Designing a small binder for an ArsR/SmtB family transcription factor

How can a small protein cover an oily, largely helical surface that also carries charged and polar groups? That is the problem at this site on an ArsR/SmtB family transcription factor from Mycobacteriales. Burying nonpolar side chains is generally favorable, but burying a charge without a partner is costly.

The target sequence is: MDTPRSSVFDALADPTRREILLVLSVGELSVGDIADHISGLGRTTISSHLRILRMAGLVKERREGRYRRYSVDPAPALQLVEFMTHVYKDSLQELTAAAVPAEADREAGSQAV

The starting binder, with 75 residues, is: MSKKKRKERKLFLKVLEQAQKILKRYLKGGESGEKDRKILKKLIKLLREAQKENEDLPDFAESVVTAVAIIINSQ

The predicted pose of the binder on its target:
Amino acid sequence: MDTPRSSVFDALADPTRREILLVLSVGELSVGDIADHISGLGRTTISSHLRILRMAGLVKERREGRYRRYSVDPAPALQLVEFMTHVYKDSLQELTAAAVPAEADREAGSQAV
Amino acid sequence: MSKKKRKERKLFLKVLEQAQKILKRYLKGGESGEKDRKILKKLIKLLREAQKENEDLPDFAESVVTAVAIIINSQ
Repeated sequence: MDTPRSSVFDALADPTRREILLVLSVGELSVGDIADHISGLGRTTISSHLRILRMAGLVKERREGRYRRYSVDPAPALQLVEFMTHVYKDSLQELTAAAVPAEADREAGSQAV
Repeated sequence: MSKKKRKERKLFLKVLEQAQKILKRYLKGGESGEKDRKILKKLIKLLREAQKENEDLPDFAESVVTAVAIIINSQ
């Protein structure tokens, strides 16, 4: 099973999906409400994005009769932040290792004490 | 990679590490939530500034900013 960070990353890589999430982050909304906040975006397209977001765990769906309302679940977003921090830290450690010989030269000079 | 780019990456990482630490506390229901929310808003601003000034930052900077924003807005 793929890790949550791959699914969440793919979901957040699309600027339209990021906009939908920001609109949803302040309250529970229907597809129609979301469409009213984002000009130029049809209900079918919004529904397709919501499915991707729901599969990634970023959006919850609540049925109310024949209507569906959507809200944000922030937990997978934390997992993405953790993943990106780890990856970026490893990349920076590789760059720091390349710079360490210059720093070691300075420390070697003081290590005599 | 240039010395300036290394410095910018170190700054971005420090902001990310702070954001991660505070997000964990915020989501676990530590009741200092309003203080943490203020700090996270400042960290979002710093991440956006770093992204805007230097496009050498990871392609995921916009995704990280969105992730932090939805966490603090939804609580």

All the structures and binding outcomes here come from prediction, and none from measurement. The binder meets the target mainly through its first and third helices. Mutations are always in the binder, and each mutant is compared with the parent sequence, meaning the best design so far.

We begin with isoleucine in place of Phe12 and aspartate in place of Ser63. In this mutant, the predicted hold on the target is much weaker. In the parent, Phe12 lies against target Tyr88, and Ser63 hydrogen-bonds to the backbone of target Leu12. The mutant has no reliable placement, so we can only suspect the lost ring or the added charge.

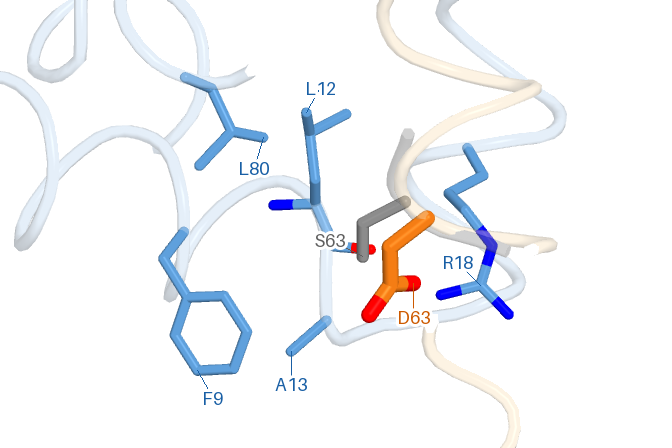
Aspartate in place of Ser63, laid onto the parent's pose near target Leu12, Ala13 and Arg18, with the old side chain gray, the new one orange and target residues blue. Only one of the repeated predictions is pictured each time, with dashes for its possible hydrogen bonds; the text follows the consensus of the predictions, so the two can differ.

Looking at lysine in place of Ser63 with arginine in place of Ile70, the predicted binding verdict is strongly unfavorable. Ile70 normally nestles among target Leu21, Ser25, Val72 and Ala77. That mostly nonpolar hollow seems a poor home for a charge, though the new arrangement is too uncertain to tell.

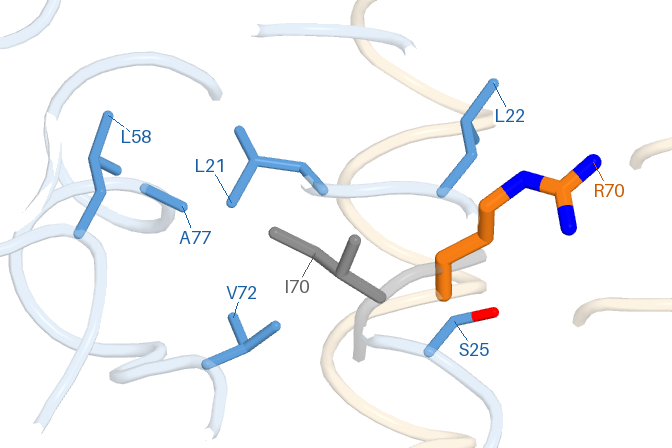
Arginine in place of Ile70, with target Leu21, Ser25, Val72 and Ala77.

Should aspartate in place of Leu13 and asparagine in place of Glu62 be adopted, the target is expected to be held far more weakly. Leu13 rests on target Tyr88, Lys89 and Leu92, and Glu62 on target Arg18. No dependable structure emerges, but the pair removes both nonpolar surface and an acid beside a positive charge.

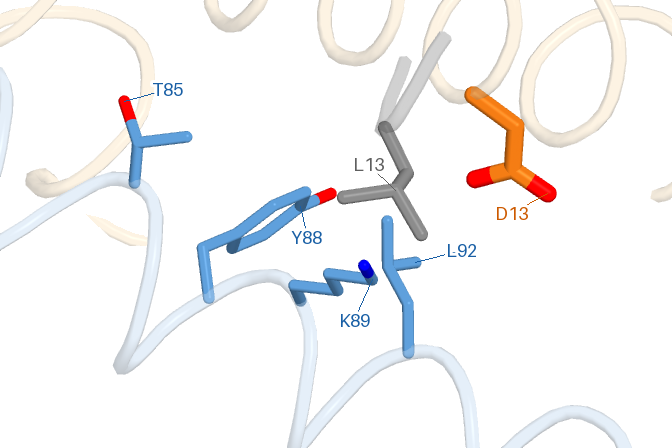
Aspartate in place of Leu13, with target Tyr88, Lys89 and Leu92.

In the mutant with glutamate in place of Lys5 and threonine in place of Ala69, the modelled hold is stronger. Position 5 makes no lasting target contact either way. Ala69 only grazes target Leu22, whereas the larger threonine settles against it, which may explain the gain. Both mutations enter the parent sequence.

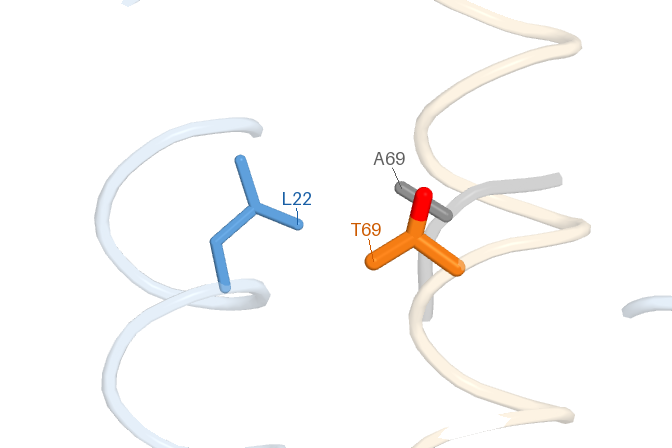
Threonine in place of Ala69, with target Leu22.

For valine in place of Leu13 with arginine in place of Glu62, the computed verdict is strongly unfavorable. Valine keeps target Tyr88 and Lys89 and also reaches Leu92. The new arginine, however, hardly meets target Arg18, so the charge reversal is the likelier cause.

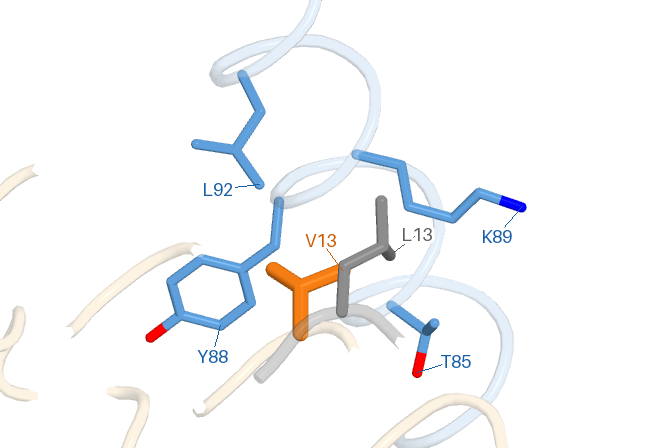
Valine in place of Leu13, with target Tyr88, Lys89 and Leu92.

Should we take lysine in place of Arg9 and glutamine in place of Leu13, the predicted grip loosens. Glutamine keeps leucine's neighbors, but lysine gives up the contact with target Leu92. The salt bridge from binder Asp59 to target Arg18 also disappears, and either loss could matter.

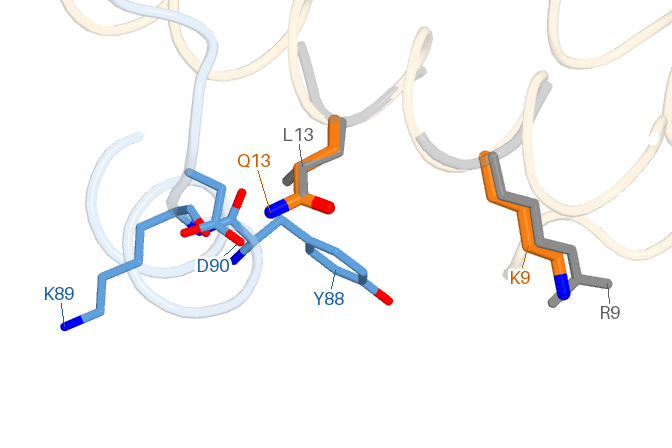
Glutamine in place of Leu13 and lysine in place of Arg9, with the old binder laid onto the new pose near target Tyr88, Lys89 and Asp90.

With alanine in place of Leu23 and phenylalanine in place of Tyr26, the predicted hold is much stronger. Leu23 lies against target Leu78 and Val81, while alanine merely brushes Leu78. Neither ring at position 26 steadily touches the target. Binder Leu27 and Ile70 now reach target Pro74, although binder Lys24 loses its salt bridge to target Glu82 and Ile70 leaves target Ser25. Perhaps removing bulk lets the helices seat better. The pair is carried forward in the parent sequence.

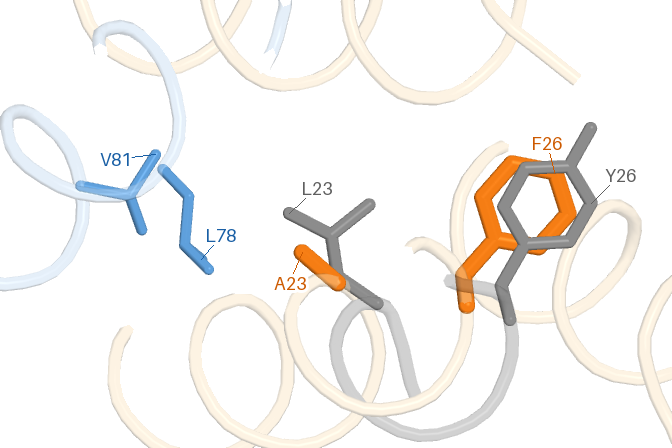
Alanine in place of Leu23 and phenylalanine in place of Tyr26, with target Leu78 and Val81.

Looking at glutamine in place of Leu13 with methionine in place of Ser63, the predicted verdict is neutral. Glutamine retains the old contacts and adds target Leu92. Methionine trades serine's hydrogen bond for a spread across target Phe9, Leu12, Ala13, Arg18 and Met84. That bond therefore looks replaceable by nonpolar contact. The parent sequence stays.

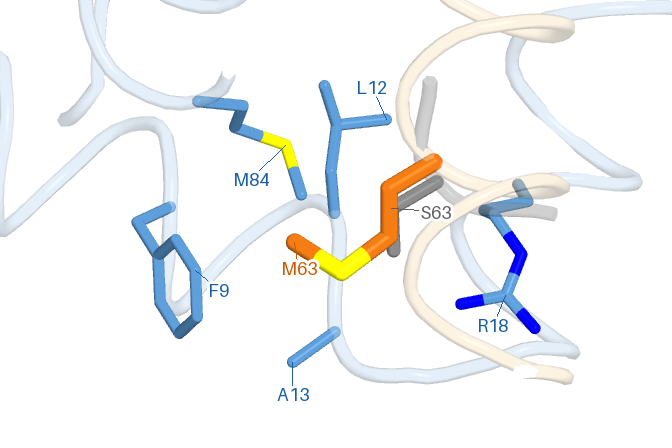
Methionine in place of Ser63, with target Phe9, Leu12, Ala13, Arg18 and Met84.

Should lysine in place of Glu17 and isoleucine in place of Ala67 be adopted, the target is predicted to be held far more weakly. A salt bridge to target Lys89 becomes a meeting of like charges. Isoleucine reaches beyond target Ala77 to Leu12, Leu80 and Val81, but binder Ile70 loses target Pro74 and Ala77. The added bulk may prop the helix away.

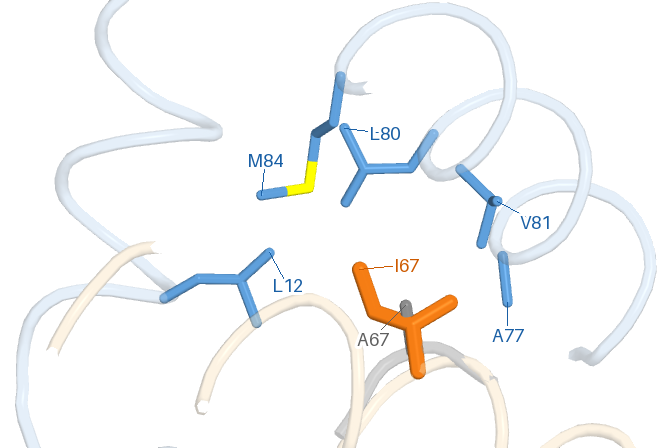
Isoleucine in place of Ala67, with target Leu12, Ala77, Leu80 and Val81.

In the mutant with glutamine in place of Leu13 and glutamate in place of Phe60, the computed hold is weaker. Phe60 spans target Met84 and Tyr88; glutamate loses Tyr88 while gaining target Phe9, and binder Asp59 loses its salt bridge. Glutamine again keeps its neighbors and was part of a neutral pair, so suspicion falls on replacing the ring with an acid.

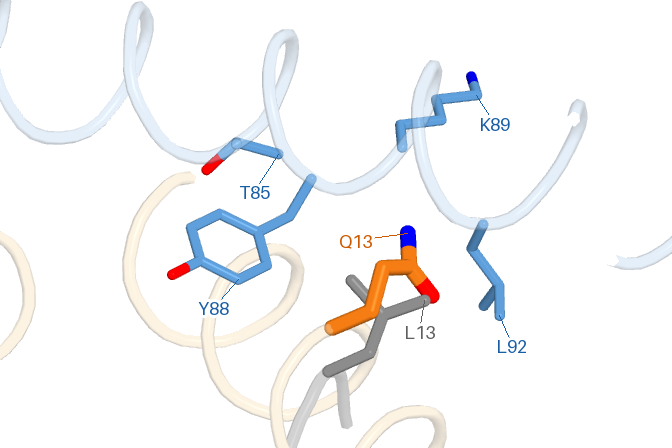
Glutamine in place of Leu13, with target Thr85, Tyr88, Lys89 and Leu92.

For leucine in place of Ile70 with phenylalanine in place of Ser74, the modelled verdict is unfavorable. Position 74 touches target Pro74 either way. Leucine keeps target Leu21 and Val72 but loses Pro74 and Ala77, suggesting that this hollow prefers isoleucine's branching.

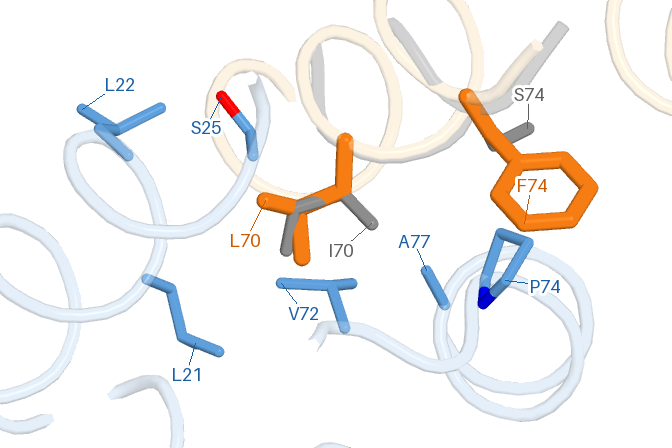
Leucine in place of Ile70 and phenylalanine in place of Ser74, with target Leu21, Val72, Pro74 and Ala77.

Should we choose leucine in place of Glu62 and threonine in place of Val64, the expected grip is looser. Leucine still touches target Arg18 but offers no opposing charge. Threonine swaps one of valine's methyl groups for a hydroxyl and scarcely reaches target Met84, which binder Ser63 also leaves. Both mutations may contribute.

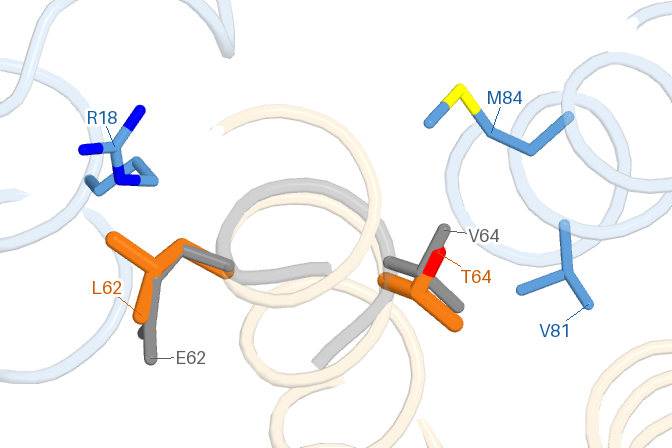
Threonine in place of Val64 and leucine in place of Glu62, with target Arg18, Val81 and Met84.

With leucine in place of Lys24 and arginine in place of Glu62, the predicted hold is much weaker. Position 24 loses target Leu78, the new arginine sits close to the like charge of target Arg18, and the binder shifts. Repulsion is plausible, and every mutant lacking Glu62 has fared worse, though always with a second mutation.

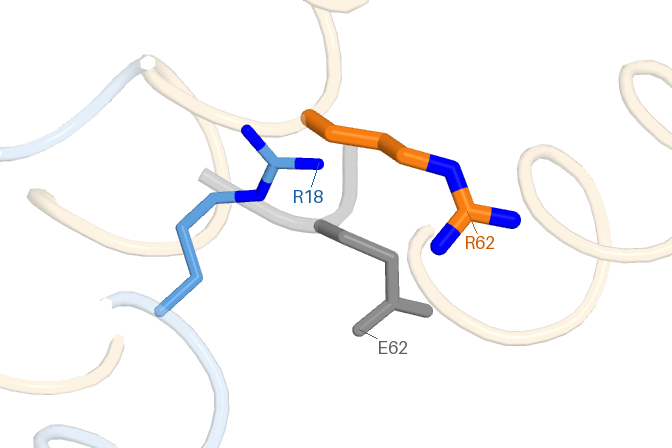
Arginine in place of Glu62, with target Arg18.

Looking at leucine in place of both Arg6 and Lys14, the computed verdict is neutral. Arg6 skims target Thr96, its replacement skims target Leu92 as well, and position 14 stays clear of the target. Such marginal positions probably bury little surface, and the parent sequence is kept.

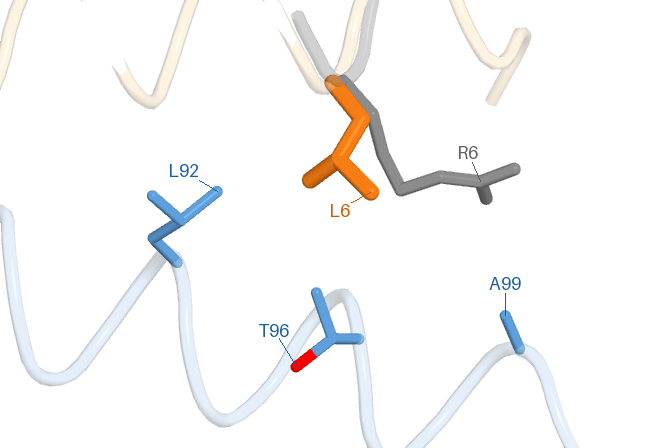
Leucine in place of Arg6, with target Leu92, Thr96 and Ala99.

Should tryptophan in place of Phe12 and isoleucine in place of Lys14 be adopted, the target is expected to be held more weakly. Tryptophan meets target Tyr88 as phenylalanine does, and position 14 remains out of contact. The contacts leave this loss unexplained.

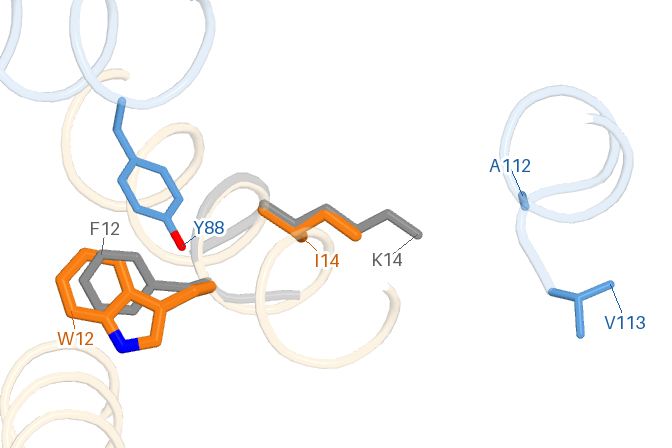
Tryptophan in place of Phe12 and isoleucine in place of Lys14, with target Tyr88, Ala112 and Val113.

In the mutant with arginine in place of Ala23 and histidine in place of Leu27, the modelled hold is much weaker. Arginine presses on target Leu78, which alanine only brushes. Histidine loses target Pro74 and nearly leaves Leu78, while binder Leu13 and Leu16 lose target Tyr88. Bulk and polarity at this end may unseat the first helix.

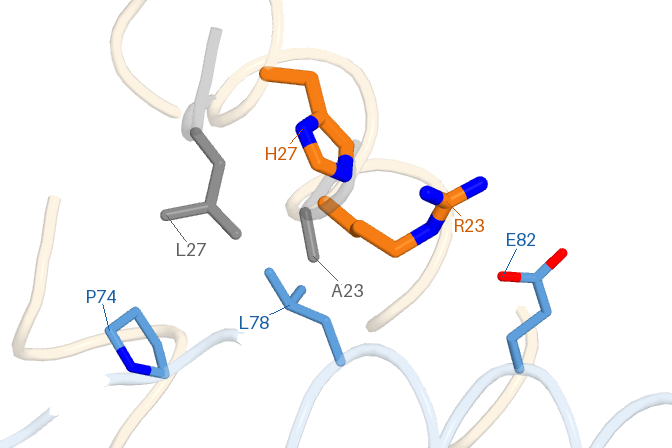
Histidine in place of Leu27 and arginine in place of Ala23, with target Pro74, Leu78 and Glu82.

For leucine in place of Arg9 with methionine in place of Phe12, the predicted verdict is strongly unfavorable. Leucine keeps target Leu92 and adds Tyr88, which methionine also still touches. Farther along, however, binder Lys24 loses target Leu78, and Leu27 loses target Pro74 and Leu78. The helix may be pivoting off that patch.

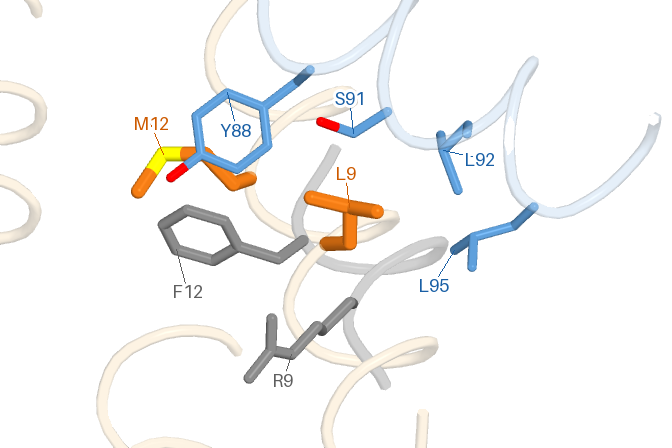
Leucine in place of Arg9 and methionine in place of Phe12, with the old binder laid onto the new pose near target Tyr88, Leu92 and Leu95.

The best design overall carries glutamate in place of Lys5, alanine in place of Leu23, phenylalanine in place of Tyr26 and threonine in place of Ala69. It is predicted to bind much better than the starting binder, with a confidently modelled interface.

Its sequence is: MSKKERKERKLFLKVLEQAQKIAKRFLKGGESGEKDRKILKKLIKLLREAQKENEDLPDFAESVVTAVTIIINSQ

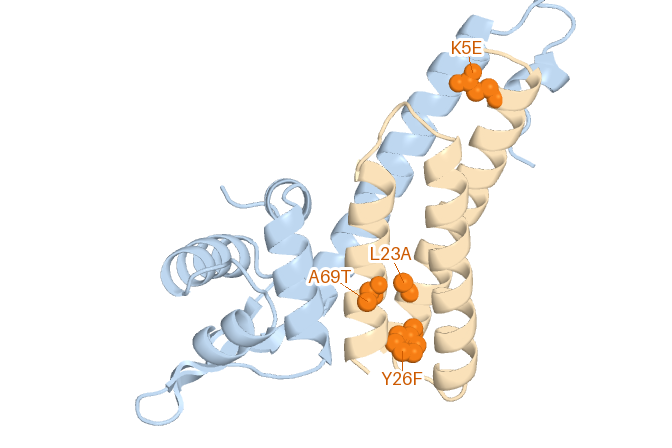
The final complex, with the target pale blue, the binder pale orange and the side chains that differ from the start as orange spheres.

What does this target want? Because the mutations come in pairs, the lessons for single positions are inferences. The predictions favor a nonpolar center, with binder Phe12, Leu16, Phe60 and Val64 covering target Met84, Thr85 and Tyr88. They also favor Leu27 and Ile70 around target Pro74, Thr69 against target Leu22, and small residues at binder positions 23 and 67. At the edges, they favor binder Asp59 and Glu62 near target Arg18, Glu17 opposite target Lys89, and Arg9 along target Leu92.

Binder positions 6 and 14 appear tolerant, as do 13 and 63 when glutamine and methionine come together. The predictions discourage charges at binder positions 60, 63 and 70, positive side chains facing target Arg18 or Lys89, and bulk that gains contacts in one place while lifting a helix away in another.